# Nanobody mutations against a DUF1508 domain-containing protein

The target was a DUF1508 domain-containing protein from unclassified Candidatus Gracilibacteria.

Target sequence: MYKFRVSLSESKYYYFVLFSETGKVVLNSALYRTLQAVRKAMVSVKYNSSDDLKFEKIESNEKYFFTLKAGNDQIIGTSENYDSLKEVEEAIEGFKTNVGNSEVEENFSDKGWFCK

Starting nanobody, numbered sequentially: EVQLLESGGGLVQPGGSLRLSCAASGRTLKYYIMAWFRQAPGKERELVSEINIFGVIYYADSVKGRFTISRDNSKNTLYLQMNSLKPEDTAVYYCNAVVRESTSVKDYWGQGTLVTVSS

Backbone model:
């Protein structure tokens, strides 16, 4: 079962990481200013993952990765780097097969916080 | 890794102007979400303005129309032009840089520069 982990950064960005059933990182989300936005982004991941056209495979400096887009062409998240395009394609197929059966863990506090 | 140093704060009369600068060293700011926060005495730190890596800008309602954020990547410096200053703008102003690093988010903060708006 794939798992979303939602976190809150020091400067109050919400974001998620999507993990595989073996604990490997599948997708790192964009940064969102509200909890509502990041929750909507997780729904969008599940919805758009069934469409090959929403995945973009990228090669840069001998690193390979993919992005996943929403219907408005905004990037929802970005994969880790892989060593080959074939590994990217395999990661996308695993993603598409498994993301529909995923859980959400919210791991954050909204207590006040100061920069020192 | 990234070090941020604010400057340009000071004492100014209501209606005056100041320009804050945030010089970065260690890494280029081009790939960071950059922001200005402020903290008035006895209050929580608040977001004033932000500019993302695509140049999309946000302003808090309390400063919209009076403050202008900008970034000069050739000088690795973030700016905040503050016009029509009010006593309510009195605070320590902090520069912030944010980047996504794999599963985490890294926040970098400057030490702050004091802005005092008083007659």
């Amino acid at each position: 079962m794939y798992k979303f982990r939602v976190s809150l950064s020091e400067s109050k960005y919400y974001y998620f990481v999507l993990f595989s059933e073996t604990g490997k990182v599948v997708l790192n989300s964009a940064l969102y200013r509200t909890l509502q936005a990041v929750r909507k982004a997780m729904v969008s991941v599940k919805y758009n993952s069934s469409d090959d056209l929403k995945f973009e495979k990228i090669e840069s400096n001998e690193k390979y990765f993919f992005t996943l887009k929403a219907g408005n062409d905004q990037i929802i998240g970005t994969s880790e780097n892989y060593d080959s395009l074939k590994e990217v394609e395999e990661a996308i197929e695993g993603f598409k097969t498994n993301v529909g059966n995923s859980e959400v863990e919210e791991n954050f506090s909204d207590k006040g916080w100061f920069c020192k | 890794e990234v070090q941020l140093l604010e400057s340009g704060g000071g004492l100014v009369q209501p209606g005056g102007s100041l320009r804050l600068s945030c010089a970065a060293s260690g890494r280029t700011l081009k790939y960071y979400i950059m922001a200005w926060f402020r903290q008035a005495p006895g209050k929580e730190r608040e977001l004033v303005s932000e500019i993302n890596i695509f140049g999309v800008i946000y302003y808090a309602d309390s400063v919209k129309g009076r403050f202008t954020i900008s970034r000069d990547n050739s000088k690795n410096t973030l700016y905040l032009q503050m016009n029509s200053l009010k006593p309510e703008d009195t605070a320590v102003y902090y520069c912030n840089a944010v980047v996504r690093e794999s599963t985490s988010v890294k926040d970098y903060w400057g030490q702050g520069t004091l802005v005092t708006v008083s007659s």

All structures and binding changes here were computed, and none was confirmed by measurement.

## Round 1: serine 102 to proline, valine 105 to glutamine

In the nanobody's CDR3, Ser102 hydrogen-bonded to target Asn28 and Glu80, while Val105 rested against target Ser9 and Tyr15. The pair underperformed the starting design badly in silico. No reliable complex emerged. Proline's lack of a backbone NH or glutamine's extra length may have mattered.

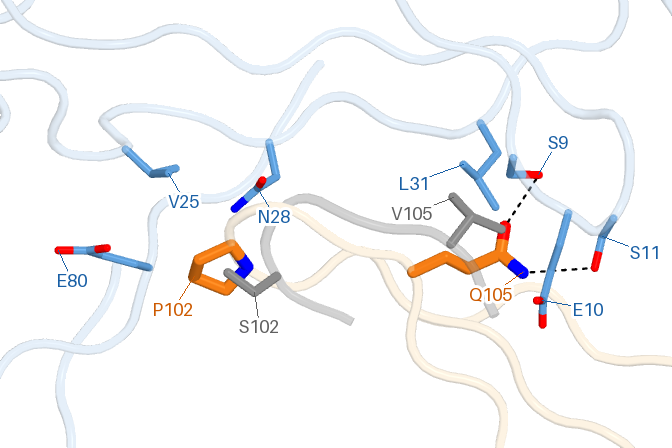
Positions 102 (proline) and 105 (glutamine) near target Ser9, Asn28 and Glu80, with old side chains gray, new ones orange and target residues blue. The close-ups each come from a single predicted structure, whose polar contacts are dashed; the text counts only contacts that most of the models share.

## Round 2: glutamate 50 to arginine

Glu50 in CDR2 hydrogen-bonded to target Tyr13 and formed a salt bridge with target Arg33. Its replacement underperformed in silico. Arginine still touched both, but probably traded attraction for repulsion beside Arg33.

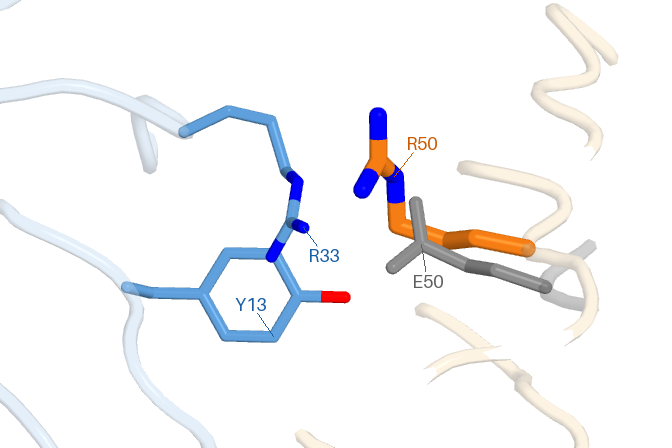
Glutamate 50 to arginine, with target Tyr13 and Arg33.

## Round 3: arginine 100 to methionine, threonine 103 to tryptophan

In CDR3, Arg100 lay against target Tyr15, Asn28 and Leu31 and hydrogen-bonded to the target backbone at Phe16 and Ser29. Thr103 touched target Val17 and Val25. In silico, this variant fell far below the incumbent. Methionine kept the packing without the hydrogen bonds, and tryptophan exchanged Val17 for target Phe19. Either could have been costly.

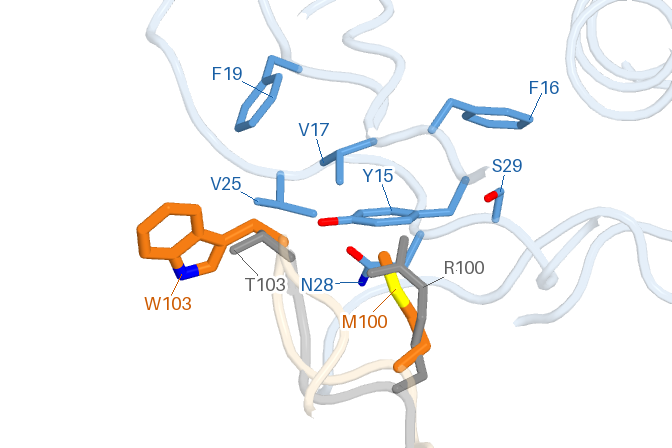
Positions 100 (methionine) and 103 (tryptophan), with target Phe16, Val17, Phe19 and Ser29.

## Round 4: valine 99 to threonine, arginine 100 to methionine

Val99, Arg100's neighbor in CDR3, had no lasting target contact. The combination underperformed in silico. Threonine made none either, so methionine's missing hydrogen bonds to the target backbone were the likelier cause.

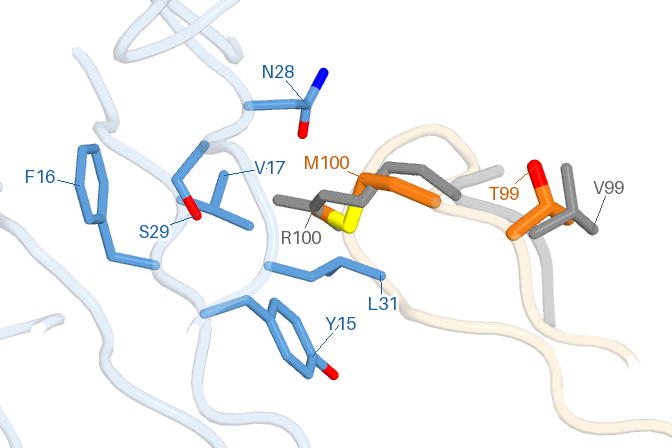
Positions 99 (threonine) and 100 (methionine), with target Tyr15, Phe16 and Ser29.

## Round 5: isoleucine 33 to tyrosine, valine 98 to isoleucine, serine 102 to aspartate

Ile33 in CDR1 and Val98 in CDR3 both leaned on target Tyr13, and Ser102 bonded to target Asn28 and Glu80. Together the mutations underperformed heavily in silico. The complex could not be placed reliably. Crowding at Tyr13 and repulsion from Glu80 were both plausible.

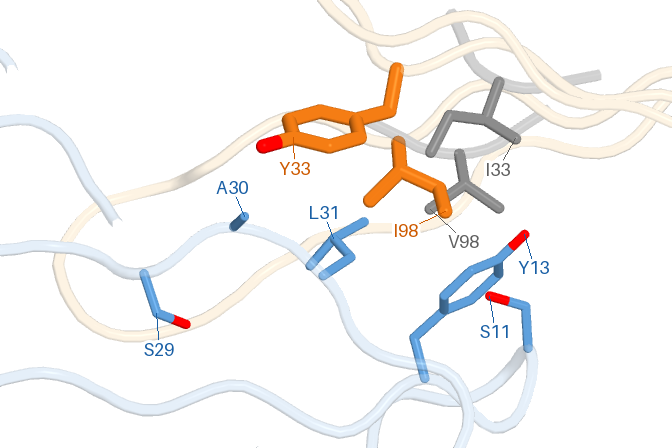
Positions 33 (tyrosine) and 98 (isoleucine), with target Tyr13 and Leu31.

## Round 6: arginine 100 to tyrosine, serine 102 to glutamine, aspartate 107 to tyrosine

Like Arg100 and Ser102, CDR3's Asp107 made hydrogen bonds, in its case to the target's Glu10–Ser11 loop. The variant underperformed by a wide margin in silico. With no trustworthy pose, I could only suspect that bulkier residues disrupted these polar contacts.

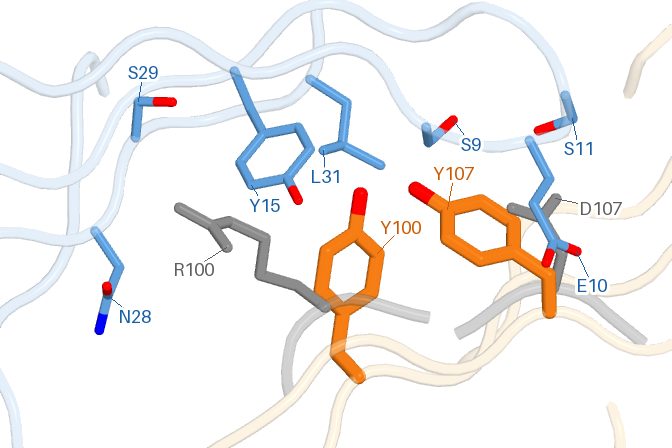
Tyrosines 100 and 107 overlaid on the earlier pose, near target Glu10, Ser11 and Ser29.

## Round 7: valine 105 to alanine

Val105 sat against Ser9 and Tyr15 in the target's strands. Alanine outperformed it in silico and was carried forward. It kept the Tyr15 contact and added a backbone hydrogen bond there, while nanobody Arg100 gained a bond to target Ser29. The smaller side chain probably let CDR3 settle closer.

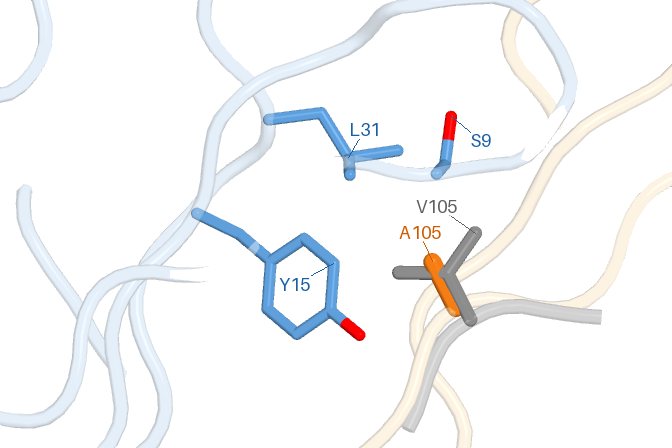
Valine 105 to alanine, with target Ser9, Tyr15 and Leu31.

## Round 8: glutamate 50 to tyrosine, arginine 100 to phenylalanine, serine 102 to histidine

The original residues made polar contacts with target Tyr13 and Arg33, Phe16 and Ser29, and Glu80, respectively. This set severely underperformed the incumbent in silico. No dependable pose was found, perhaps because the rings could not reproduce those bonds.

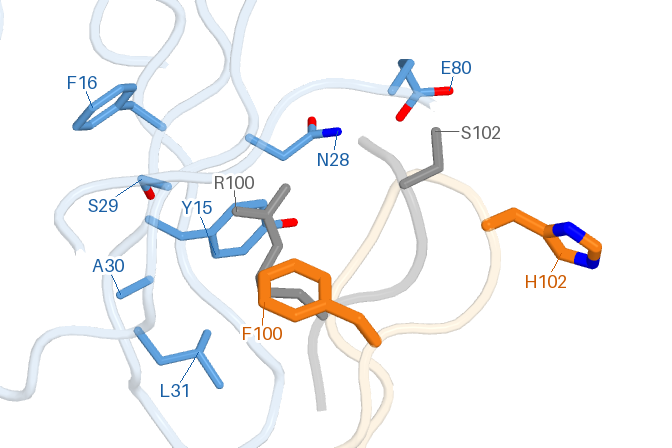
Phenylalanine 100 and histidine 102 overlaid on the earlier pose, near target Phe16, Ser29 and Glu80.

## Round 9: tyrosine 58 to glutamate, serine 104 to isoleucine

Tyr58 in CDR2 had no persistent target contact, and Ser104 in CDR3 only grazed target Tyr15. The pair outperformed in silico and became the incumbent. Neither new residue gained contacts, so the cause was unclear, although nanobody framework residues Phe37 and Leu47 now met target Trp113, and Leu47 also reached target Phe114.

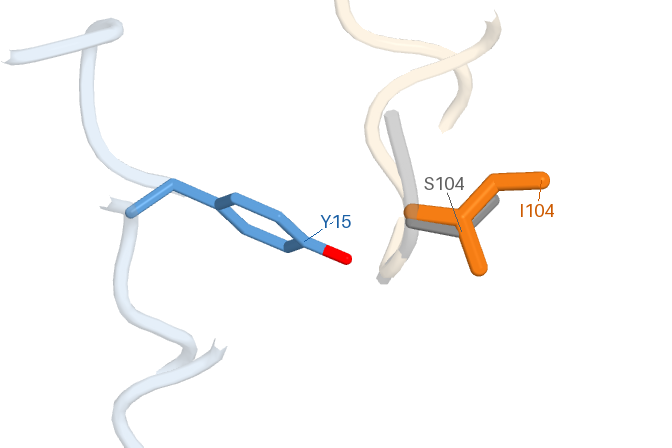
Serine 104 to isoleucine, with target Tyr15.

## Round 10: aspartate 107 to lysine

Asp107 hydrogen-bonded to the target's Glu10–Ser11 loop despite sharing Glu10's negative charge. Lysine underperformed drastically in silico. No credible complex formed, suggesting that a short hydrogen-bonding side chain mattered more than complementing the charge.

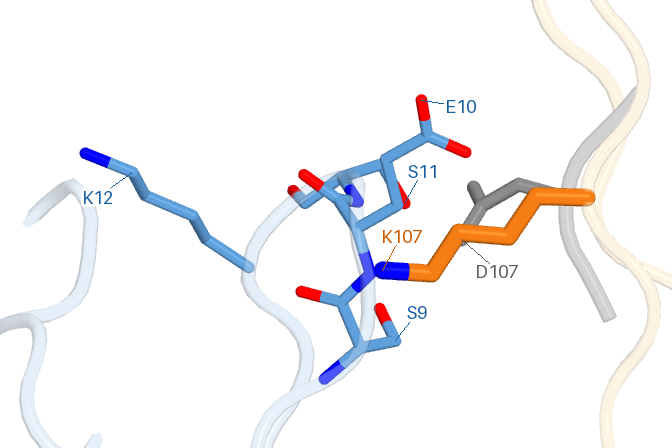
Aspartate 107 to lysine overlaid on the earlier pose, with target Glu10, Ser11 and Lys12.

## Round 11: asparagine 96 to histidine, valine 98 to threonine, arginine 100 to lysine

In CDR3, Asn96 brushed target Ser11, Val98 touched target Tyr13 and Leu31, and Arg100 bonded to target Ser29. The result was a large underperformance in silico. Histidine pressed against Ser11, threonine lost Leu31, and lysine kept only the backbone bond to Ser29. Nanobody Asp107 also lost its bonds to the target backbone, so the damage may have been spread out.

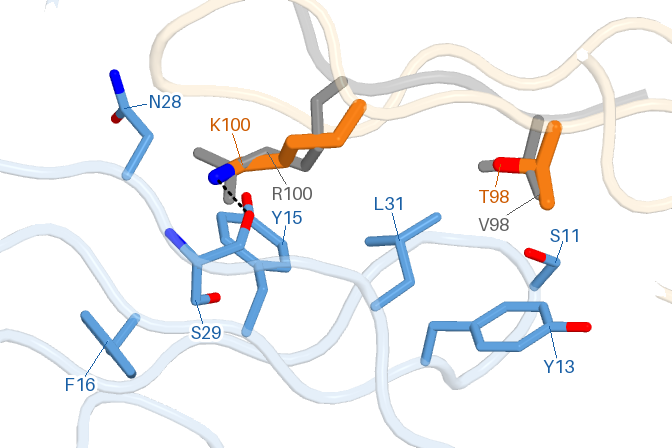
Positions 98 (threonine) and 100 (lysine), with target Tyr13, Ser29 and Leu31.

## Round 12: isoleucine 33 to proline, glutamate 50 to methionine, arginine 100 to phenylalanine

Ile33 contacted target Tyr13 and Leu31, Glu50 bonded to target Tyr13 and Arg33, and Arg100 to target Ser29. In silico, the trio underperformed greatly. Proline lost Tyr13, while methionine and phenylalanine offered only packing, which apparently could not replace the polar bonds.

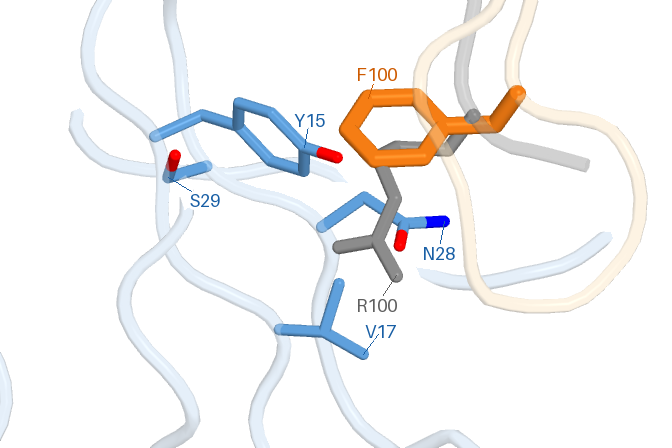
Arginine 100 to phenylalanine, the old binder overlaid on the new pose, with target Tyr15, Asn28 and Ser29.

## Round 13: serine 102 to asparagine, threonine 103 to tryptophan

Ser102 hydrogen-bonded to target Glu80, and Thr103 lay against target Val17 and Val25. These mutations underperformed sharply in silico. Asparagine lost the bond and tryptophan lost Val25, possibly because its bulk displaced the loop.

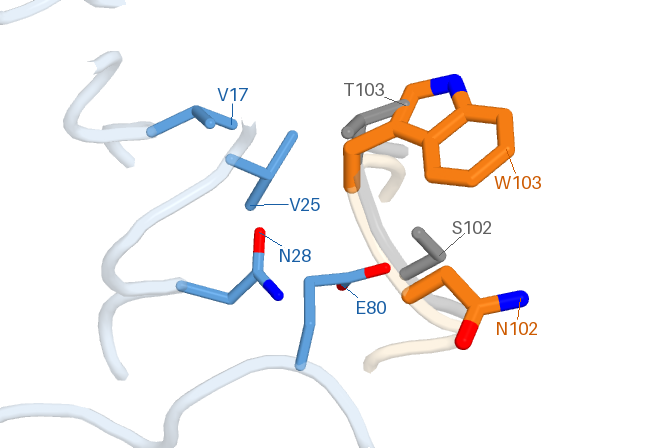
Positions 102 (asparagine) and 103 (tryptophan), with target Val17, Val25 and Glu80.

## Round 14: glutamate 50 to aspartate, asparagine 52 to aspartate

Glu50 engaged target Tyr13 and Arg33, while Asn52, also in CDR2, had no stable contact. The double mutant outperformed in silico and took over as incumbent. Both aspartates formed salt bridges with Arg33, and Asp50 kept the Tyr13 bond and touched target Phe114. A tighter acidic pocket around Arg33 probably helped.

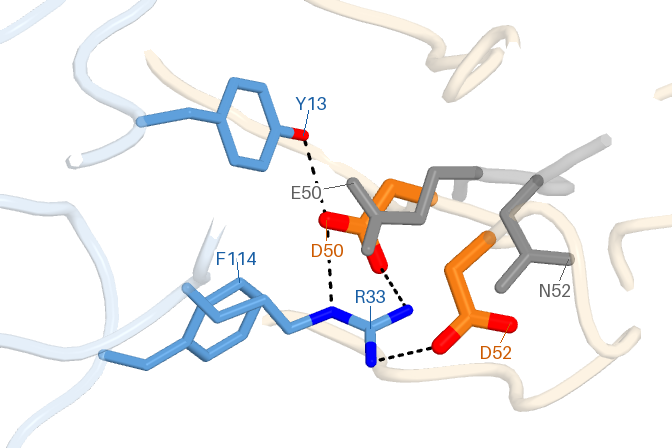
Aspartates 50 and 52, with target Tyr13, Arg33 and Phe114.

## Round 15: aspartate 50 to serine

Asp50 bonded to target Tyr13 and Arg33 and touched target Phe114. Serine underperformed in silico. It scarcely reached Tyr13 or Arg33, and a new bridge from nanobody Glu58 to Arg33 apparently did not compensate.

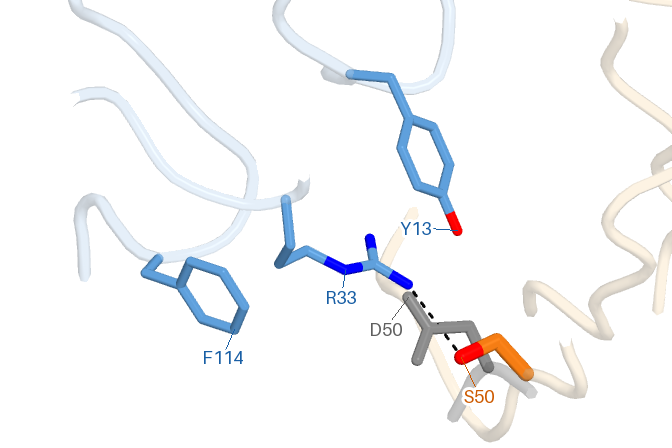
Aspartate 50 to serine, with target Tyr13, Arg33 and Phe114.

## Round 16: aspartate 52 to serine, tyrosine 59 to tryptophan

In CDR2, Asp52 bridged to target Arg33 and Tyr59 skimmed target Phe114. The variant roughly matched the incumbent in silico and was not kept. Serine lost the bridge and tryptophan stayed peripheral, suggesting that Asp52 mattered less than Asp50.

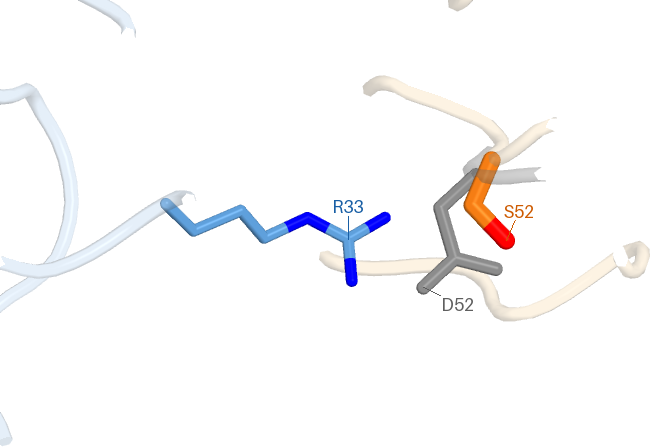
Aspartate 52 to serine, with target Arg33.

## Round 17: serine 102 to tyrosine

Ser102 hydrogen-bonded to target Glu80. Tyrosine performed about equally in silico, so serine stayed. It preserved that bond and added contact with target Val25, implying room for a ring that carried a hydroxyl.

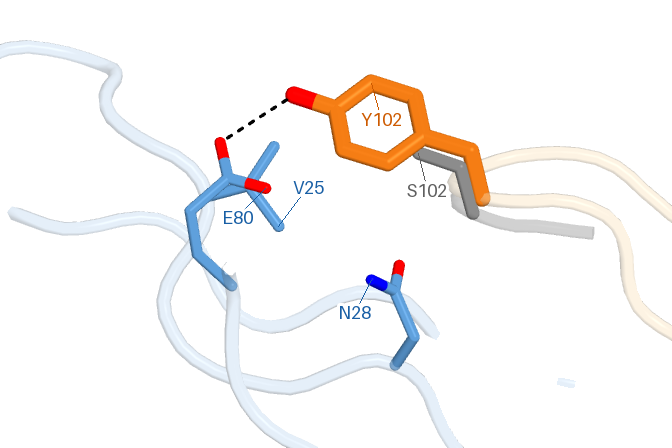
Serine 102 to tyrosine, with target Val25, Asn28 and Glu80.

## Round 18: isoleucine 51 to leucine

Ile51 in CDR2 made only glancing contact with target Arg33. The swap made little difference in silico and was dropped. Leucine was just as marginal, which probably explained the tie.

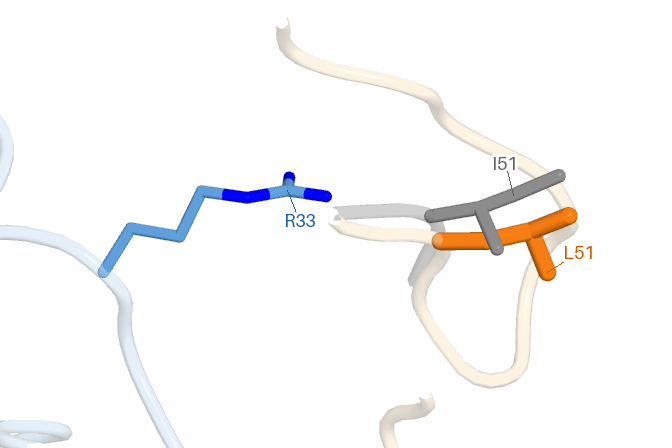
Isoleucine 51 to leucine, with target Arg33.

## Round 19: phenylalanine 54 to leucine, valine 98 to serine, aspartate 107 to serine

Phe54 in CDR2 touched target Gln74, Val98 met target Tyr13 and Leu31, and Asp107 bonded to target Glu10 and Ser11. The combination outperformed the incumbent in silico and was kept. Leu54 retained Gln74, Ser98 retained Tyr13, and Ser107 bonded to Ser11, as did nanobody Asn96. Removing a negative charge beside Glu10 while staying small may have helped, but no mutation was isolated.

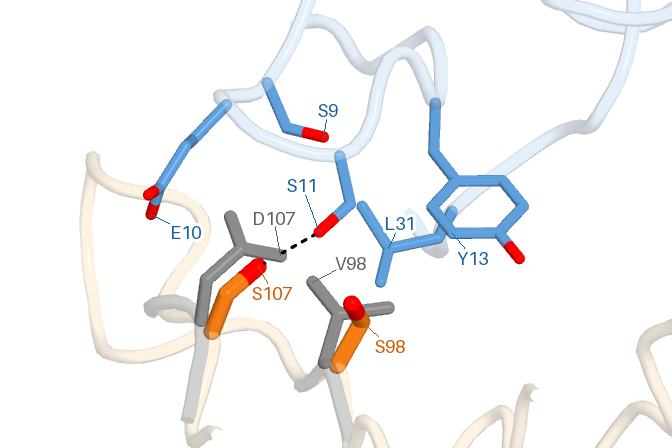
Serines 98 and 107, with target Glu10, Ser11, Tyr13 and Leu31.

## What the target wants from a binder

The best design combined rounds 7, 9, 14 and 19. It far outperformed the start in silico, with a confidently predicted interface.

Final sequence: EVQLLESGGGLVQPGGSLRLSCAASGRTLKYYIMAWFRQAPGKERELVSDIDILGVIEYADSVKGRFTISRDNSKNTLYLQMNSLKPEDTAVYYCNASVRESTIAKSYWGQGTLVTVSS

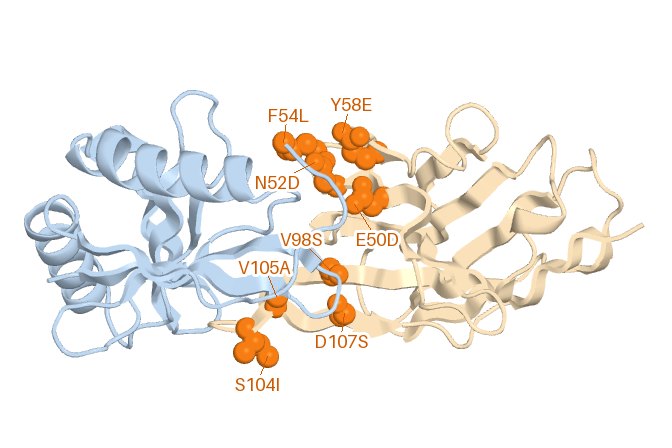
The final complex, with the target pale blue, the nanobody pale orange and mutated side chains as orange spheres.

The predictions favored an acid at nanobody position 50 facing target Tyr13 and Arg33, with Asp52 as seemingly optional support. They also favored Arg100, bonding to target Phe16 and Ser29. Every variant replacing it underperformed, though always alongside other mutations.

Elsewhere in CDR3, the models preferred a hydroxyl at 102 for target Glu80, threonine at 103 against target Val17 and Val25, alanine at 105 against target Tyr15, and a short polar residue at 107 for target Ser11. Nanobody Ile33 covered target Tyr13 and Leu31, while framework residues, notably Leu47, met target Trp113 and Phe114.

The predictions argued against arginine or serine at 50, lysine at 107 and, less certainly, tryptophan at 103. More broadly, they disfavored trading well-placed polar bonds for hydrophobic bulk.